Student: How can a binder suit a surface where charged side chains lie among exposed aromatic and aliphatic ones? Covering the greasy parts risks burying charges without partners. The target is a DUF1802 family protein from Verrucomicrobiota, and the binder is a nanobody.

Target sequence: MAVFFKDWAVICEAIGQGEQDVILRKGGIHEGREGFSFKHEEFYLFPTLFHAQGDMVKAPWDELAPQLARGKAWELGDQVSIKYRCRVLKAETLTDWAEVQSLDSRHIWKEEIIRERFDWAGKGMSEGSIHVAYLKVEVLDEPLELHYEKSMGGCRSWLEMPL

Starting nanobody: EVQLAESGGGLVEPGGSLRLSCAASGRGIIILDAGWGRQAPGKQRELVATIDIDGDIDYVDSVKGRFTISRDNAKNTVYLQMNSLKPEDTAVYYCNAFYMDPDRKYETSWGQGTQVTVSS

Folding the sequences together gives this model.
Amino acid sequence: MAVFFKDWAVICEAIGQGEQDVILRKGGIHEGREGFSFKHEEFYLFPTLFHAQGDMVKAPWDELAPQLARGKAWELGDQVSIKYRCRVLKAETLTDWAEVQSLDSRHIWKEEIIRERFDWAGKGMSEGSIHVAYLKVEVLDEPLELHYEKSMGGCRSWLEMPL
Amino acid sequence: EVQLAESGGGLVEPGGSLRLSCAASGRGIIILDAGWGRQAPGKQRELVATIDIDGDIDYVDSVKGRFTISRDNAKNTVYLQMNSLKPEDTAVYYCNAFYMDPDRKYETSWGQGTQVTVSS
């Protein structure tokens, strides 16, 4: 069974090219602080075609994103090329906005996107949190070529399937 | 300016269900992240359920297993299915959204709220 982490095609590319080496995901709300978790230490990057991803990333990636997103979602039978594999070197939850801001040079998201993930709905920065994975990327010698299937769809971050 | 309009509130007996909807009014907006908060009398508003653009969902413990958040991006609509309702769930429920407006600016808004009352 292979494990895939789904993220926007532009984010996958930035990680693969070494311009991003962290993944930042929304923290839990209030007590419990659950929500997303980095439950796998190794995974392939599966690109998603979110149509507005160019509006969420910093220059110059905002110009590349429309080309990667191709203007529409994956359709059954489309060829999805899996080019990158990641290993999680460390994962943690950050609750100090200054620490989150210090990661700015390690990712391509605009600050507004990361601020919302940290301080959901404007509750207050003192109560914010964000989950961080620090990554090492491997560029595959030969991309895995997948044909898009119904089982690969849906709003979810993790995908497991046989190769 | 975007207006978030909640609907689906009402009076219901304990153990009952309600489905809340939140529709964004305004042309050319894209809802990125959304949530539902609630405010009981004399208390501060608290988020109870969230869903982001990646489909990652979170709930506070008090509603986990009873409430389900979902979204329909084609309709710019967010839903909250509330099952097994308890008197403690009585509150005004507010939709929250982080969205991009037609001018490509990011905004966060709360709706005007819908009353949910759970009482025998």

Tutor: Each substitution has to be judged on both shape and charge. All structures and outcomes here come from computed predictions, not measurements. Numbering runs sequentially along each chain, without an antibody scheme. Each round is compared with the parent, the best design so far.

Student: What does p.Tyr106Phe do in CDR3?

Tutor: Predicted affinity increases, and this becomes the parent. Removing the hydroxyl costs a hydrogen bond to the backbone of target Asp55, but the ring still lies against target Met56, Glu112 and Ile113. The binder's Tyr59 also gains a backbone hydrogen bond to target His30. Perhaps the hydroxyl's bond does not repay the cost of taking it out of water.

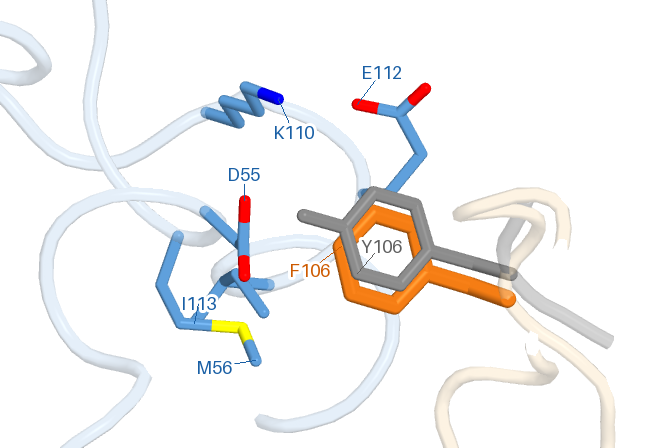
The p.Tyr106Phe site, with the old side chain gray, the new one orange, and target Asp55, Met56, Glu112 and Ile113 blue. Dashes in these pictures mark polar contacts in a single prediction; the description keeps to bonds found in a majority of the models.

Student: And p.Thr50Arg in CDR2?

Tutor: The calculation favors it, so it is carried forward. Like threonine, arginine touches target Ile29 and Trp120, but it also forms a salt bridge to Glu116 and hydrogen-bonds to the Trp120 backbone. Its long stem and charged tip seem suited to this mixed patch. Nearby, binder Asp56 exchanges a hydrogen bond to target Ser157 for a salt bridge to Lys26.

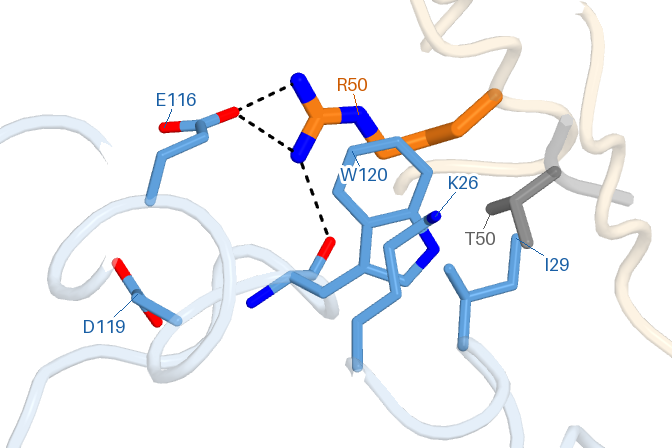
The p.Thr50Arg substitution beside target Lys26, Ile29, Glu116 and Trp120.

Student: What about p.Tyr59Lys + p.Phe98Thr?

Tutor: The pair is predicted to be very harmful. In the parent, Tyr59 in CDR2 only grazes target Ile29, while Phe98 in CDR3 rests on target Ile113 and Glu116. The variant cannot be placed reliably on the target. Losing the Phe98 ring is a plausible cause, but this round cannot separate the substitutions.

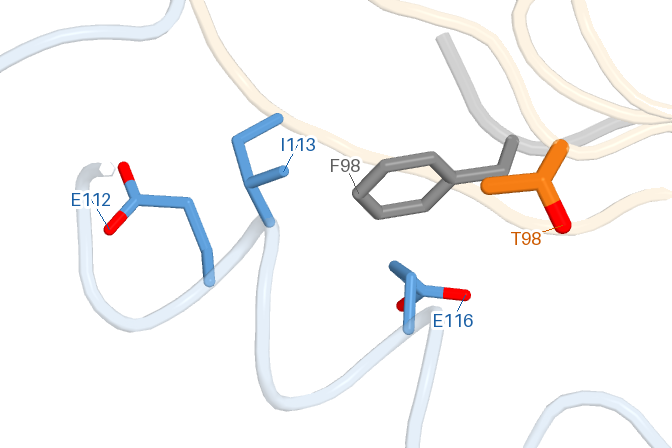
The p.Phe98Thr site with target Glu112, Ile113 and Glu116.

Student: How does p.Phe98Ser fare alone?

Tutor: Predicted affinity is much lower. Serine hydrogen-bonds to target Glu116 but gives up the ring's packing against Ile113 and Glu116, and binder Asp56 loses its salt bridge to target Lys26. A small polar group apparently cannot replace a broad ring on this helix.

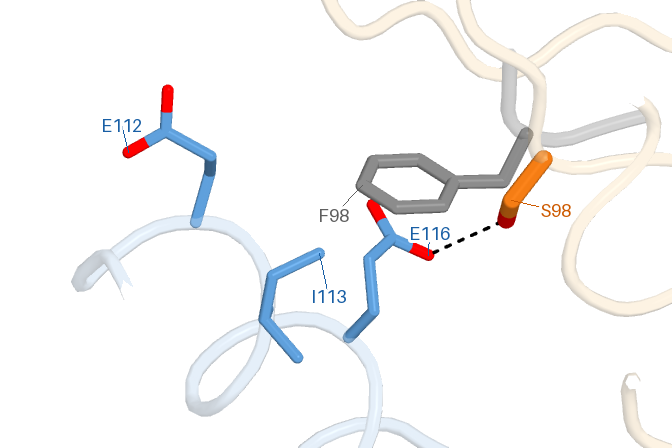
The p.Phe98Ser site with target Glu112, Ile113 and Glu116.

Student: What happens with p.Arg104Phe in CDR3?

Tutor: It is strongly disfavored by the calculation. Arginine forms a salt bridge with target Asp55, whereas phenylalanine hardly reaches that residue, and the nanobody shifts on the target. The carboxylate probably needs a positive partner here.

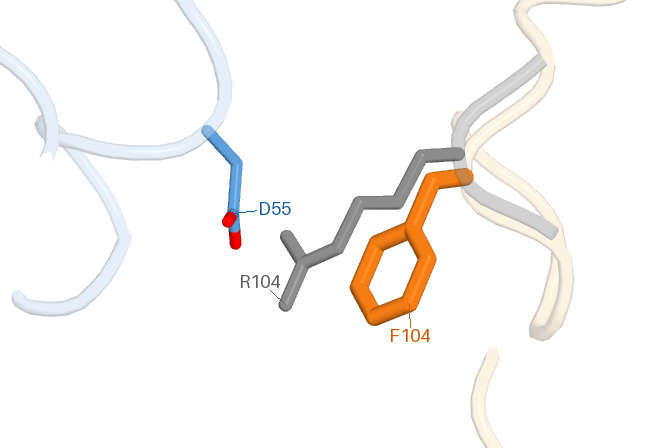
The p.Arg104Phe substitution beside target Asp55.

Student: And p.Ile30Leu + p.Asp58Ser?

Tutor: Together they are predicted to be helpful, and both enter the parent. In CDR1, Ile30 brushes target Ala52 and Asp55, while Leu30 lightly touches Phe50, His51, Ala52 and Met56. In CDR2, Ser58 keeps aspartate's contact with target Ile29 and its hydrogen bond to Trp120. Binder Asp54 also gains packing against target Trp8. Keeping a hydrogen bond without burying a charge may help, though neither substitution can be credited alone.

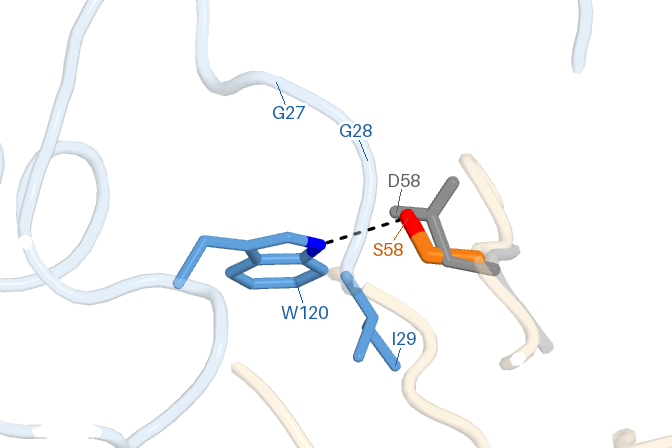
The p.Asp58Ser site with target Gly27, Gly28, Ile29 and Trp120.

Student: What does p.Asp54Tyr do in CDR2?

Tutor: Predicted affinity decreases sharply. Aspartate both touches and hydrogen-bonds to target Trp8. Tyrosine keeps the packing but bonds to target Asp7 and Arg117 instead. The Trp8 bond or the compact acid may matter, although the contacts do not readily explain so large a loss.

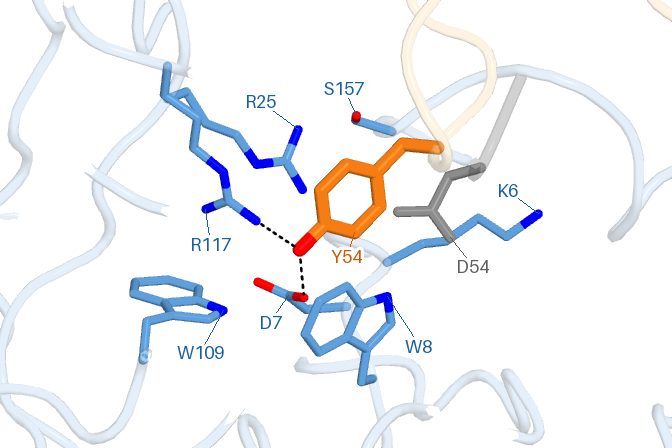
The p.Asp54Tyr substitution among target Asp7, Trp8, Arg25 and Arg117.

Student: What about the reversal p.Arg50Thr?

Tutor: The calculation strongly disfavors it. Threonine merely skims target Lys26 and Ile29, without arginine's Glu116 salt bridge or Trp120 contacts. Binder Asp52 also loses its salt bridge to target Lys26, and binder Asp33 its packing on target Trp120. This suggests that Arg50 helps seat its neighbors too.

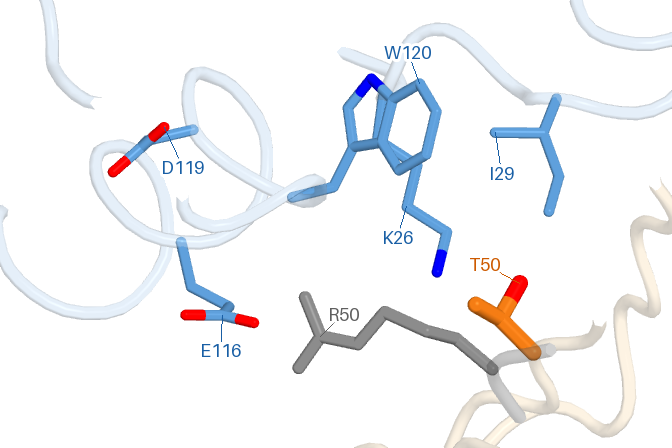
The p.Arg50Thr substitution beside target Lys26, Ile29, Glu116 and Trp120.

Student: How does p.Leu32Val + p.Phe98Lys fare?

Tutor: Predicted affinity is far lower. The parent's Leu32, in CDR1, sits against target Met56, and its Phe98 against target Glu116. The variant has no trustworthy docked arrangement, so its contacts are unknown. The result fits a need for the ring at 98, even with an acid nearby for lysine, but the shorter valine could contribute.

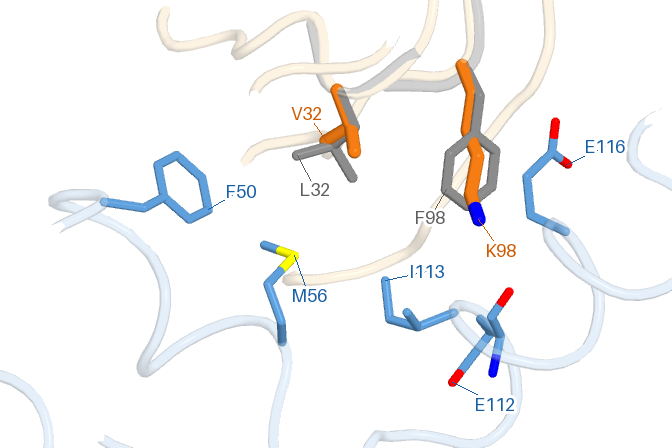
The p.Leu32Val + p.Phe98Lys variant laid onto the parent's pose, with target Phe50, Met56, Ile113 and Glu116.

Student: And p.Asp52Trp + p.Asp56Thr in CDR2?

Tutor: That combination is predicted to be very harmful. Both aspartates form salt bridges with target Lys26 in the parent, and no dependable complex emerges for the variant. Removing the lysine's partners is a likely explanation, and added bulk is another.

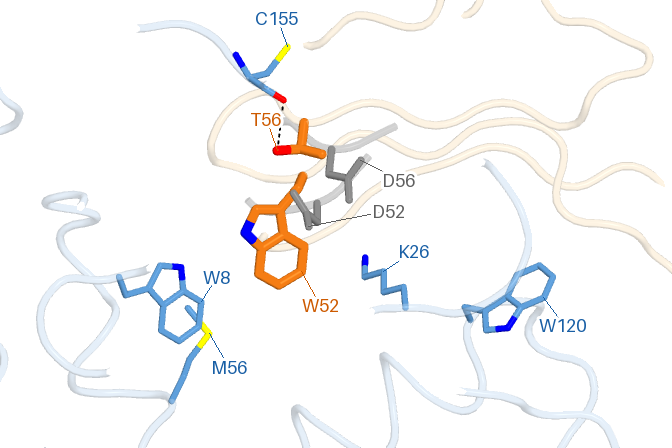
The p.Asp52Trp + p.Asp56Thr sites with target Trp8, Lys26, Trp120 and Cys155.

Student: What comes of p.Asp54Ser + p.Phe106Tyr?

Tutor: Predicted affinity decreases greatly. Ser54 keeps the hydrogen bond to target Trp8 but loses the packing. Tyr106 regains its bond to the target's Asp55 backbone, while both it and binder Met100 lose contact with target Met56. This agrees with the earlier preference for Phe106, though either substitution may carry much of the loss.

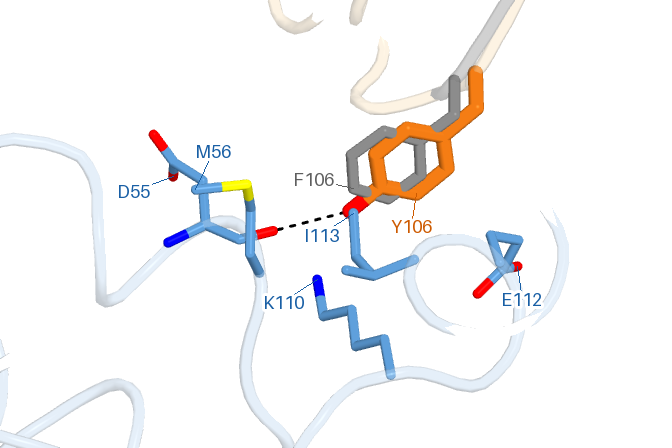
The p.Phe106Tyr site with target Asp55, Met56, Lys110, Glu112 and Ile113.

Student: What about p.Asp52Tyr by itself?

Tutor: It is heavily disfavored by the calculation. The acid that pairs with target Lys26 is gone, and the nanobody's placement becomes uncertain. Binder Asp56 is still present, so it apparently cannot compensate. Lost charge and extra size remain entangled as causes.

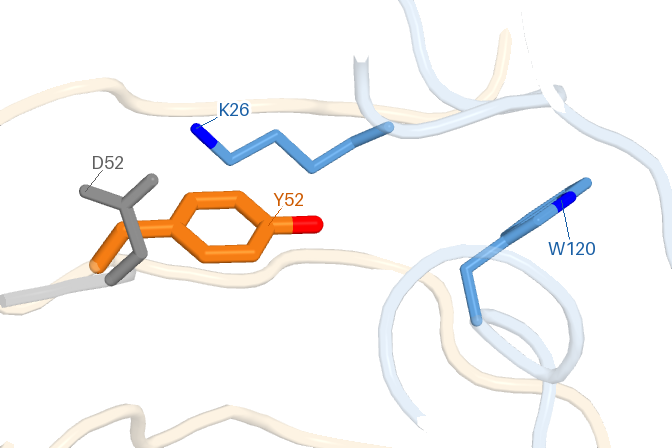
The p.Asp52Tyr substitution beside target Lys26 and Trp120.

Student: And p.Arg50Glu + p.Arg104Lys?

Tutor: Predicted affinity is much lower. Lys104 preserves the salt bridge to target Asp55. Glu50 still touches target Ile29 and Trp120 but cannot pair with Glu116, and binder Asp52 and Asp56 lose their bridges to target Lys26. The charge reversal looks the likelier cause, although it is not isolated.

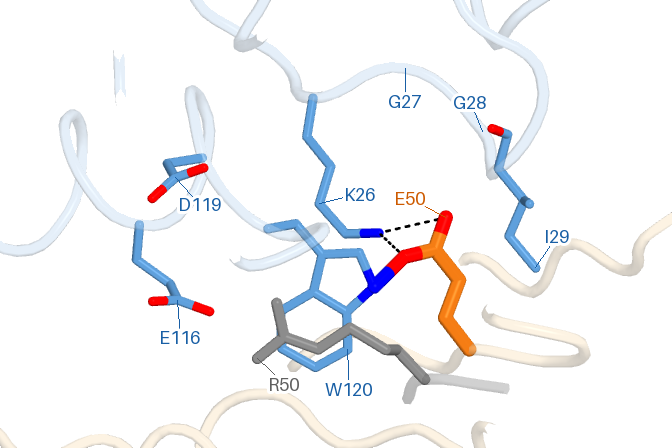
The p.Arg50Glu site with target Lys26, Ile29, Glu116 and Trp120.

Student: What does p.Leu32Trp do?

Tutor: It is predicted to be harmful. Tryptophan keeps leucine's contact with target Met56 and adds Trp8 and Phe50. However, binder Met100 comes away from target Met56, and binder Phe106 from target Lys110. The larger ring may gain its contacts at the expense of CDR3.

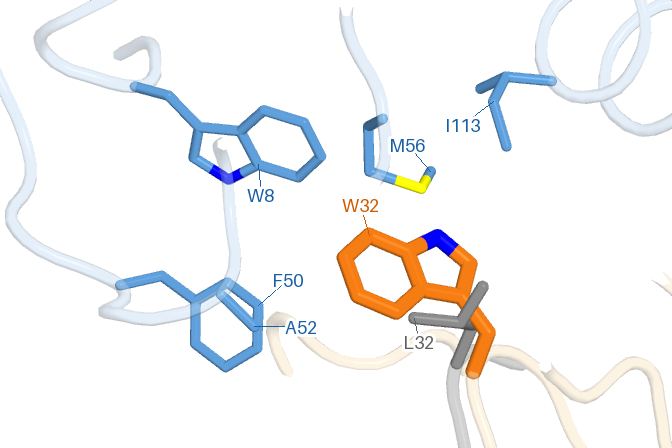
The p.Leu32Trp substitution among target Trp8, Phe50, Ala52 and Met56.

Student: How about p.Asp52Trp + p.Phe98Tyr?

Tutor: The calculation strongly disfavors the pair. Trp52 lies against target Lys26 and Trp120 without aspartate's salt bridge, while Tyr98 touches target Glu116 as phenylalanine does. Binder Val60 loses contact with target Ile29, and binder Met100 and Phe106 with target Met56. This matches the other aromatic replacements at 52, leaving the effect of Tyr98 unresolved.

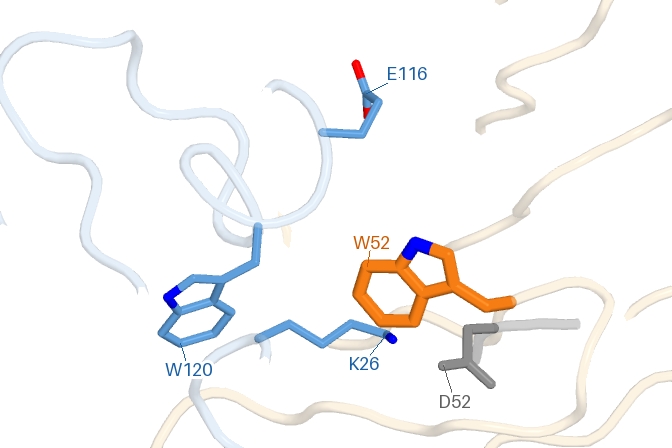
The p.Asp52Trp site with target Lys26, Glu116 and Trp120.

Student: Which design is best overall?

Tutor: It carries p.Ile30Leu + p.Thr50Arg + p.Asp58Ser + p.Tyr106Phe. Its predicted affinity is far higher than the starting nanobody's, and its interface is modelled with confidence.

Final nanobody: EVQLAESGGGLVEPGGSLRLSCAASGRGILILDAGWGRQAPGKQRELVARIDIDGDISYVDSVKGRFTISRDNAKNTVYLQMNSLKPEDTAVYYCNAFYMDPDRKFETSWGQGTQVTVSS

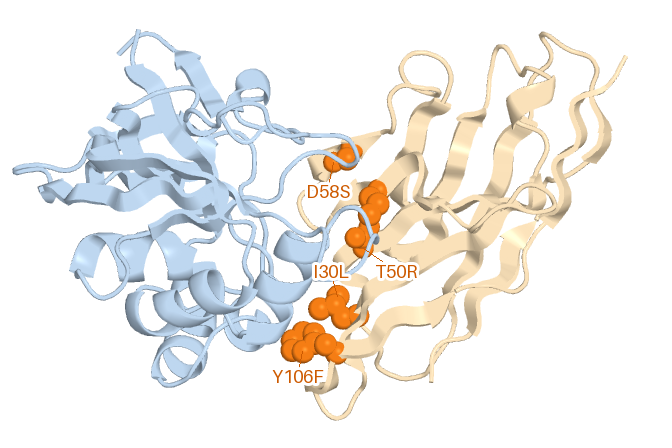
The whole final complex, with the target pale blue, the binder pale orange, and side chains that differ from the start as orange spheres.

Student: So what does this target want from a binder?

Tutor: The predictions favor matched charges set among well-fitted nonpolar contacts. In CDR2, that means Arg50 reaching past target Ile29 and Trp120 to Glu116, and compact acids at 52 and 56 facing target Lys26, with firmer evidence for 52. Binder Asp54 suits target Trp8. A small neutral Ser58 and an aliphatic Leu30 are favored as a pair.

Along the target's helices, the predictions favor phenylalanine at binder positions 98 and 106, a positive side chain at 104 for target Asp55, and a medium-sized leucine at 32 that shares target Met56 with CDR3. They argue against bulky aromatics at 32, 52 and 54, a short or acidic residue at 50, and removing the ring at 98 or the charge at 104. An added hydrogen bond or contact is no assurance of higher predicted affinity, especially when existing packing or a salt bridge is lost along the way.